Interviewer: The target is a YCII-related domain-containing protein from Actinomycetes: MRFLVLLYEDERAWAGLDADGRAEVFRQHDAFSAAVAAHGCTIAGGEGLASVDAATTIRRHGDDVTVTDGPFAETAEQLGGFYLVDAPDLDVVSELVRLLPEYTIEIRPTIEV

The starting nanobody, numbered sequentially along its chain, is: EVQLVESGGGLVQPGGSLRLSCAASGRPLSDFLLAWYRQAPGKGRELVAGILLSGRTSYADSVKGRFTISRDNAKNTLYLQMNSLRPEDTAVYYCAAYPIITPGSSKRSGGPRIYWGQGTLVTVSS

Predicted complex (target, then binder):
Amino acid sequence: MRFLVLLYEDERAWAGLDADGRAEVFRQHDAFSAAVAAHGCTIAGGEGLASVDAATTIRRHGDDVTVTDGPFAETAEQLGGFYLVDAPDLDVVSELVRLLPEYTIEIRPTIEV
Amino acid sequence: EVQLVESGGGLVQPGGSLRLSCAASGRPLSDFLLAWYRQAPGKGRELVAGILLSGRTSYADSVKGRFTISRDNAKNTLYLQMNSLRPEDTAVYYCAAYPIITPGSSKRSGGPRIYWGQGTLVTVSS
Repeated sequence: MRFLVLLYEDERAWAGLDADGRAEVFRQHDAFSAAVAAHGCTIAGGEGLASVDAATTIRRHGDDVTVTDGPFAETAEQLGGFYLVDAPDLDVVSELVRLLPEYTIEIRPTIEV
Repeated sequence: EVQLVESGGGLVQPGGSLRLSCAASGRPLSDFLLAWYRQAPGKGRELVAGILLSGRTSYADSVKGRFTISRDNAKNTLYLQMNSLRPEDTAVYYCAAYPIITPGSSKRSGGPRIYWGQGTLVTVSS
């Protein structure tokens, strides 16, 4: 099964890290990637996202189109990155994400289209 | 800080069995996701088996049905039972530990994000 793993955090947490703190975050992501492979899973994709200041929101309702700067929702935690993981089930993915930094994590199975 | 020490390697005939142990000290194994790797002469290190906190296991295709990973948290020890051994199983075997991050803990610089043992040699030869 393929799971979308959405990583949410307060952007102030990232902005508050020094170089050693950022390097530790990268090492946590590297360990996550290695452990996914070590436990019978595969990373099919993933990206880190730019700040919400670079986001654009487009809303369409019939012929009406609204384009606004910024994210869809104004919340304390915003989407900062994601993984696509091939795994047997949610329980396996739920254990593996414990190697990642302390994000709020939403995991959703993908559909075949 | 965790220290990992492998033992139980040796010389064995094809079709034989060995049980490898990885004794941990300094931290409980329940703090880690765990795996066994091996490195044959002239080759890179390859995955053999993994075990999750729940006890769920996974295996490389080359060892499925012959090898069993397990752990004993009370003894703080990870195991690899190797049955029906073949000459191609000849390698140095390493245990690996991936520390999980506790919710709410502060970020701390420290040791590696993957801990390795020193390895134990397994030779399968007639």

All structures and binding effects here are computed predictions rather than measurements.

The first mutant changes R to Y at position 113, in the binder's CDR3. What happens?

Designer: Predicted binding is stronger, and this becomes the running best. R113 forms a salt bridge with target E24 and rests against R27. Tyrosine hydrogen-bonds to E24 and lies across E24, R27 and Q28, while binder I101 loses its Q28 contact. The broader packing may outweigh the lost charge pair.

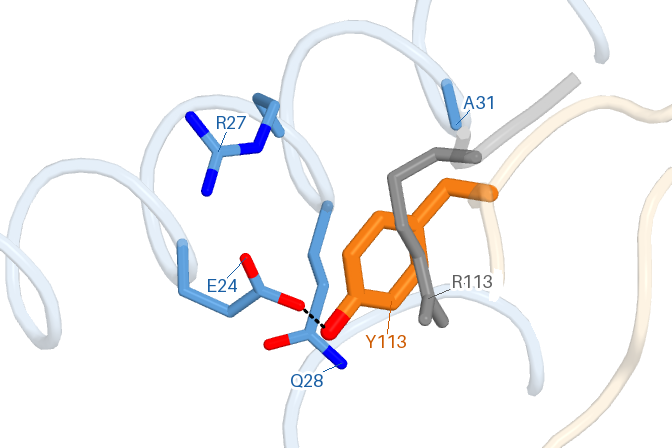
R to Y at position 113, with the old side chain gray, the new one orange, and target E24, R27, Q28 and A31 blue. In every panel, a dashed line is a polar contact in that particular model; the text follows the consensus of the predictions, so the two can differ.

Interviewer: What about I to Q at position 51, in CDR2?

Designer: It ranks about level with the running best, so isoleucine stays. Both residues hydrogen-bond to target H39 through their backbone, which probably explains why this side-chain swap matters little.

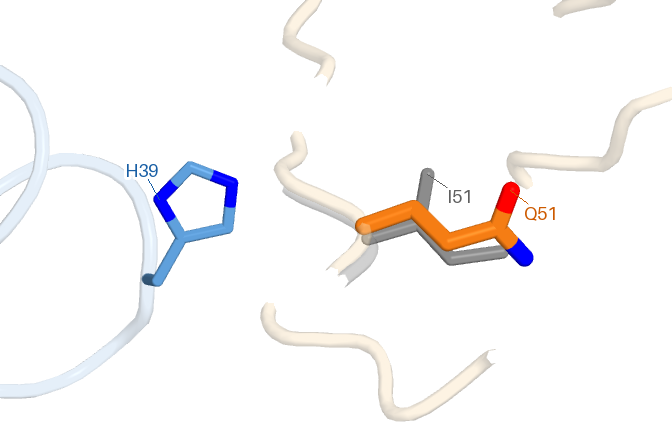
I to Q at position 51, beside target H39.

Interviewer: And Y to V at position 98, in CDR3?

Designer: That mutant is predicted to bind far worse. Binder Y98 spans target A34, A35, A38, H39 and L99, a largely nonpolar patch. With valine, no reliable binding arrangement emerges, so I can only infer that the short side chain cannot cover this surface.

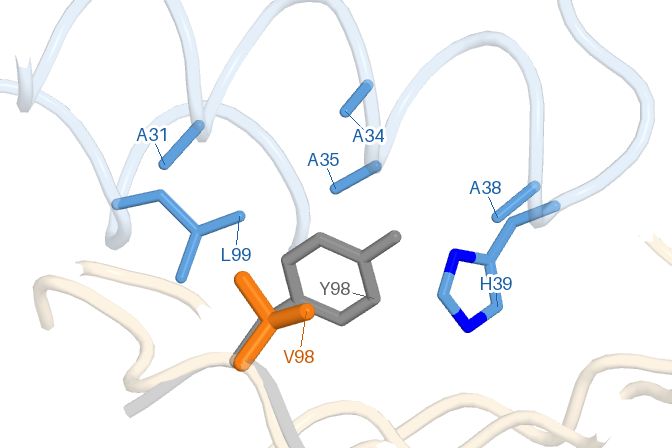
Y to V at position 98, overlaid on the earlier pose with target A31, A34, A35, A38, H39 and L99.

Interviewer: How does G to S at position 50, in CDR2, fare?

Designer: It scores far below the running best. Glycine only grazes target A38 and H39. Serine sits against H39 and hydrogen-bonds to it and to the A38 backbone, but binder S58 loses its own bond to that backbone, and Y98 loses contact with H39. Even a small side chain seems to disturb its neighbours here.

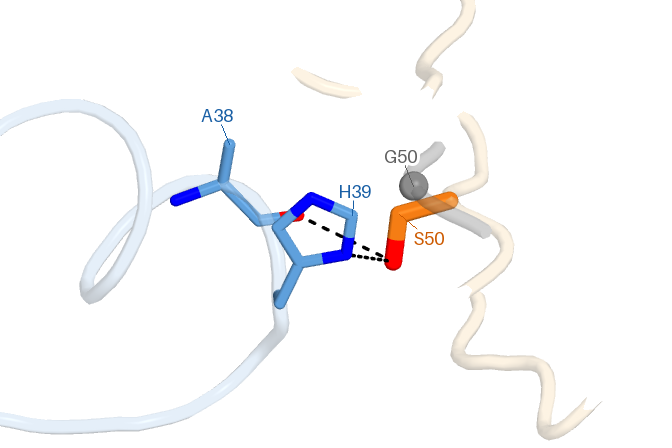
G to S at position 50, beside target A38 and H39.

Interviewer: Back in CDR3, what does Y to H at position 113 do?

Designer: It is predicted to diminish binding. Histidine hydrogen-bonds to target E24 and R27 and still lies against R27 and Q28, but lacks tyrosine's packing with E24. That loss may contribute, though the contacts alone don't settle the cause.

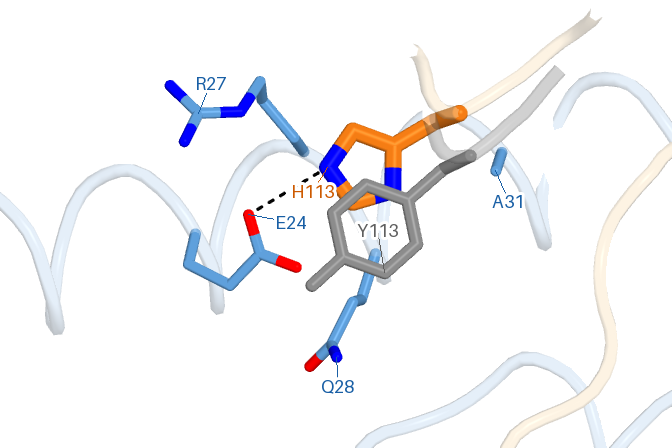
Y to H at position 113, with target E24, R27, Q28 and A31.

Interviewer: What about P to L at position 99, in the same loop?

Designer: This mutant ranks higher and becomes the running best, carrying Y113 with it. Either residue only brushes the target's L99, so direct contact doesn't explain the gain. Elsewhere, binder R108 now meets target E24. Removing proline's backbone constraint may let the loop settle more favorably.

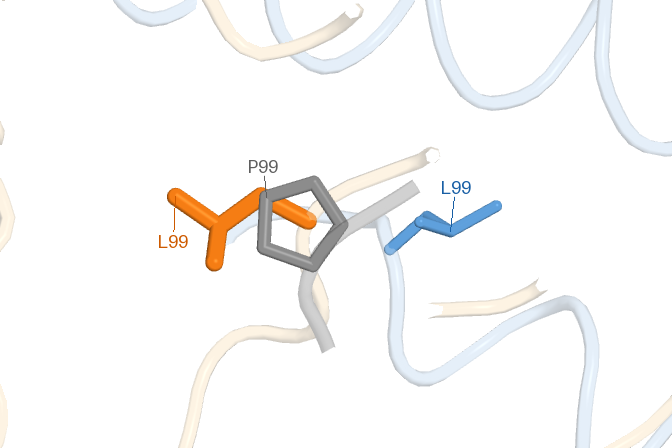
P to L at binder position 99, near the target's L99.

Interviewer: On that background, how does Y to T at position 113 compare?

Designer: Predicted binding is essentially unchanged, and tyrosine stays. Threonine gives up the contacts with target E24 but keeps those with R27 and Q28, adding a hydrogen bond to the R27 backbone. Binder Y98 and I101 gain contacts with target A31 and Q28 respectively, which may compensate. So position 113 need not touch E24.

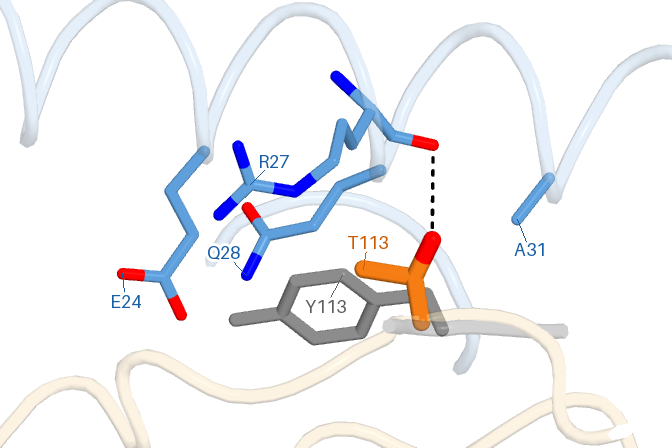
Y to T at position 113, with target E24, R27, Q28 and A31.

Interviewer: And G to Q at position 50, in CDR2?

Designer: Predicted binding is much weaker. Where glycine sits lightly beside target A38 and H39, glutamine yields no dependable model of the complex. As with serine, a lack of room is the likely reason.

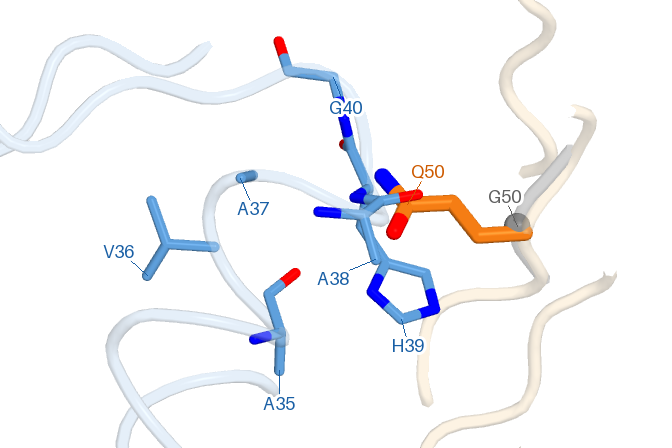
G to Q at position 50, overlaid on the earlier pose with target A35 through G40.

Interviewer: What happens with L to I at position 34, in CDR1?

Designer: It ranks lower, so leucine stays. The backbone hydrogen bond to target H39 survives, while binder R108 loses contact with target E24. Isoleucine branches closer to the backbone and might shift the nanobody's own packing, but the local contact offers no explanation.

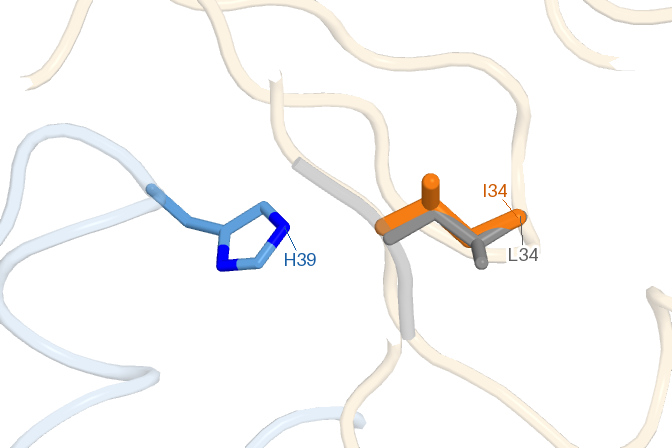
L to I at position 34, beside target H39.

Interviewer: How about Y to K at position 113?

Designer: The two score about the same, and the running best stands. Lysine replaces the hydrogen bond to target E24 with a salt bridge, and its long chain preserves the packing along E24, R27 and Q28. Binder I101 also picks up target Q28, and R108 reaches G21. An aromatic ring appears dispensable here.

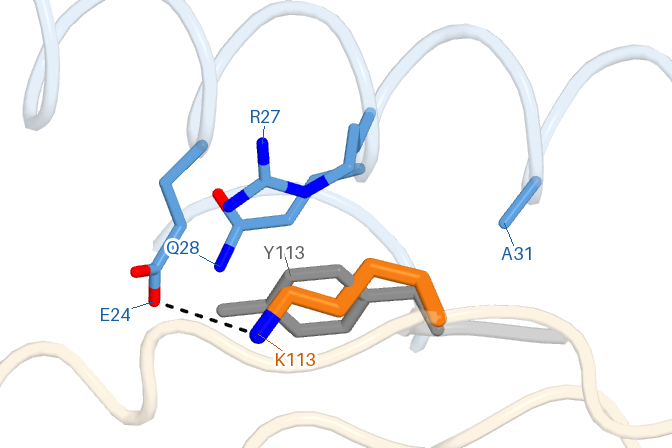
Y to K at position 113, with target E24, R27, Q28 and A31.

Interviewer: What does I to L at position 101, also in CDR3, do?

Designer: It makes little difference to predicted binding and isn't kept. I101 shares a backbone-to-backbone hydrogen bond with target R98, whereas leucine only skims Q28 and R98. That suggests the bond contributes little overall.

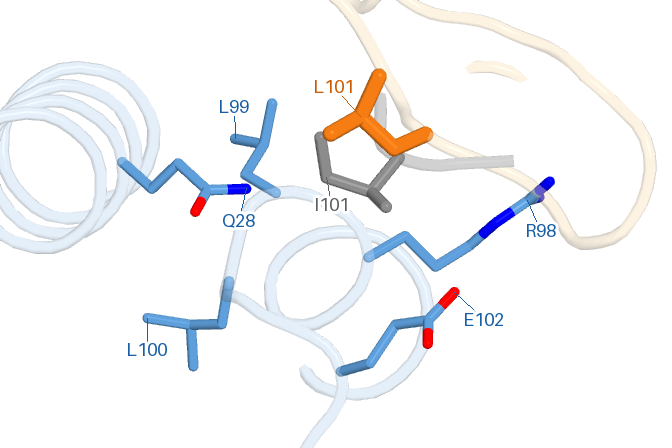
I to L at position 101, with target Q28, R98, L99, L100 and E102.

Interviewer: And L to W at position 33, in CDR1?

Designer: That substitution is predicted to diminish binding sharply. Leucine nestles against target L96 and L99, a good nonpolar match. With tryptophan, the nanobody cannot be placed with confidence. Tryptophan is hydrophobic too, so its bulk is the probable problem.

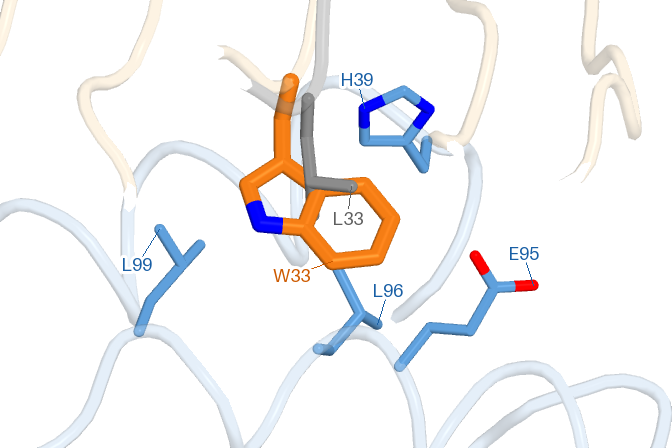
L to W at position 33, with target H39, E95, L96 and L99.

Interviewer: How does Y to D at position 113 fare?

Designer: It scores below the running best. Aspartate keeps the packing with target R27 and Q28 and forms a salt bridge with R27, but it puts a negative charge near E24, tyrosine's hydrogen-bond partner. Binder R108 loses its E24 contact as well. Repulsion plausibly costs more than the new bridge provides.

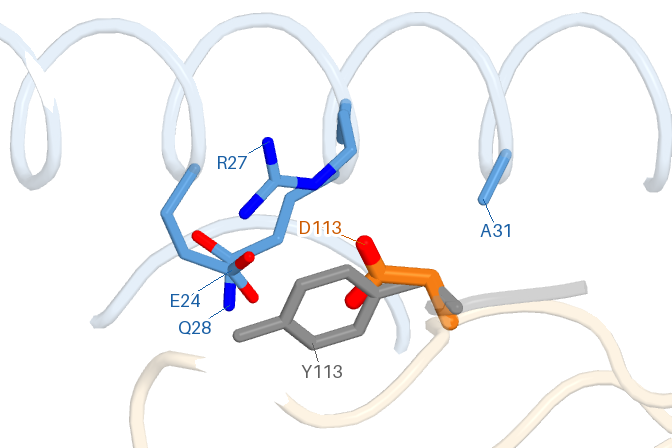
Y to D at position 113, with target E24, R27, Q28 and A31.

Interviewer: What about G to R at position 50?

Designer: It ranks far lower. Glycine's light touch on target A38 and H39 gives way to a complex too uncertain to read contacts from. Serine, glutamine and arginine all carry a heavy penalty, which suggests this close approach leaves no space for a side chain.

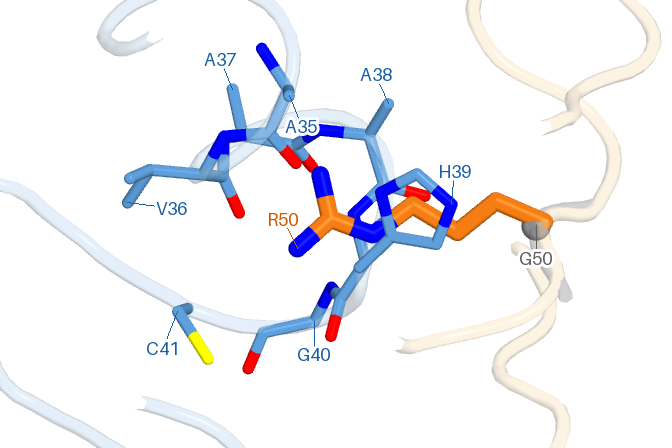
G to R at position 50, overlaid on the earlier pose with target A35 through C41.

Interviewer: And Y to T at position 98, in CDR3?

Designer: Predicted binding is far weaker. Of the patch that tyrosine covers, threonine reaches only target L99. Binder L34 and I51 also lose their backbone hydrogen bonds to target H39, and L33 shifts from target L96 to H39. Taken with valine, this suggests the ring both covers the patch and keeps the neighbouring loops seated.

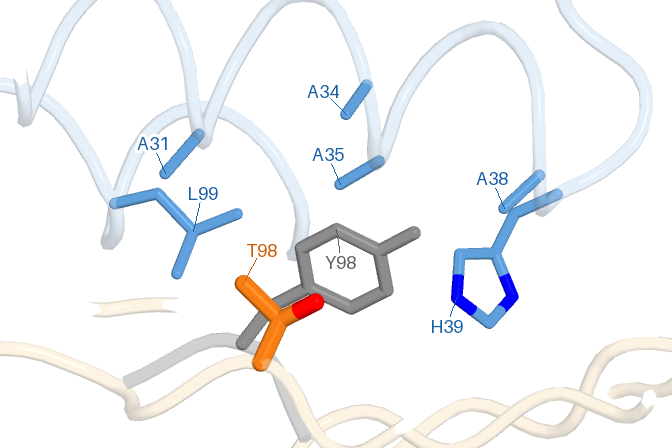
Y to T at position 98, with target A31, A34, A35, A38, H39 and L99.

Interviewer: What happens with I to V at position 100, just along the loop?

Designer: It is predicted to bind about equally well, so isoleucine remains. I100 touches target R98 and L99, while the shorter valine keeps only R98. The extra reach seems to add little.

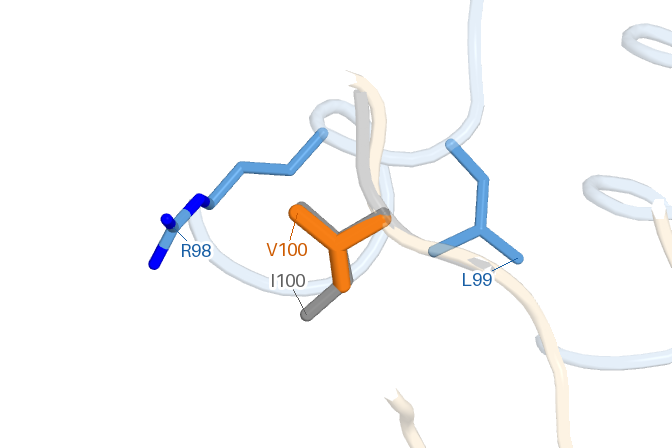
I to V at position 100, beside target R98 and L99.

Interviewer: How about Y to F at position 98?

Designer: This substitution is predicted to boost binding and joins the running best. Phenylalanine covers the same target residues, A34, A35, A38, H39 and L99, and binder I101 and Y113 gain packing and a hydrogen bond, respectively, with target Q28. My inference is that it keeps the ring that valine and threonine lack, while avoiding the cost of burying a hydroxyl on a mostly nonpolar surface.

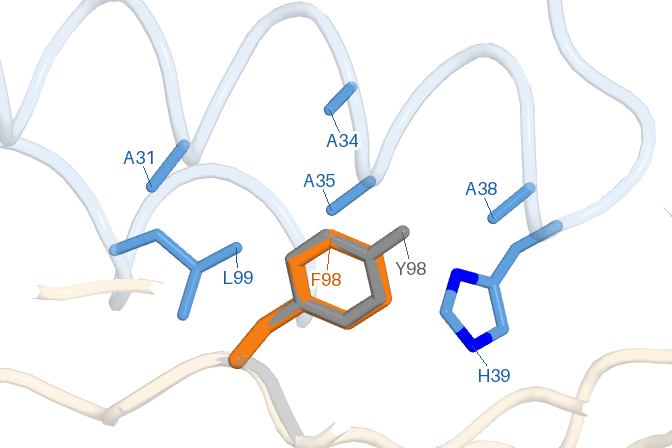
Y to F at position 98, with target A31, A34, A35, A38, H39 and L99.

Interviewer: Which design is best overall?

Designer: The one combining R to Y at position 113, P to L at position 99 and Y to F at position 98. It ranks far above the start, and its interface is predicted with confidence. Its sequence is: EVQLVESGGGLVQPGGSLRLSCAASGRPLSDFLLAWYRQAPGKGRELVAGILLSGRTSYADSVKGRFTISRDNAKNTLYLQMNSLRPEDTAVYYCAAFLIITPGSSKRSGGPYIYWGQGTLVTVSS

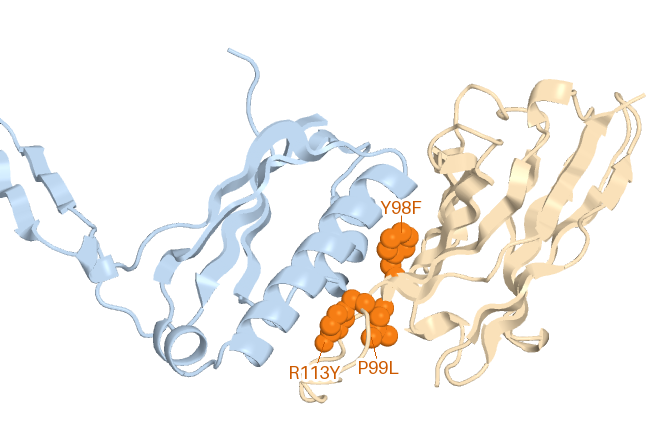
The whole final complex, with the target pale blue, the binder pale orange, and side chains that differ from the start as orange spheres.

Interviewer: So what does this target want from a binder?

Designer: The predictions favor a close, largely nonpolar fit around target A38, H39 and L99. On the binder, that means an aromatic ring at position 98, preferably phenylalanine, glycine at 50, and a moderate hydrophobic side chain such as leucine at 33. Leucine is also preferred over isoleucine at 34 and over proline at 99, perhaps through effects on the nanobody's own shape.

Around that core, the binder's backbone at 34 and 51 hydrogen-bonds to target H39. CDR2 also engages target E95 through L53 and S54, and D89 through R56, though no mutant tests those positions. Binder position 113, facing target E24, R27 and Q28, accepts tyrosine, threonine or lysine about equally, while arginine, histidine and aspartate rank below tyrosine, a pattern no simple size or charge rule captures. Positions 51, 100 and 101 tolerate the substitutions tried.

Above all, the predictions argue against shrinking the ring at 98, adding a side chain at 50, or putting tryptophan's bulk at 33.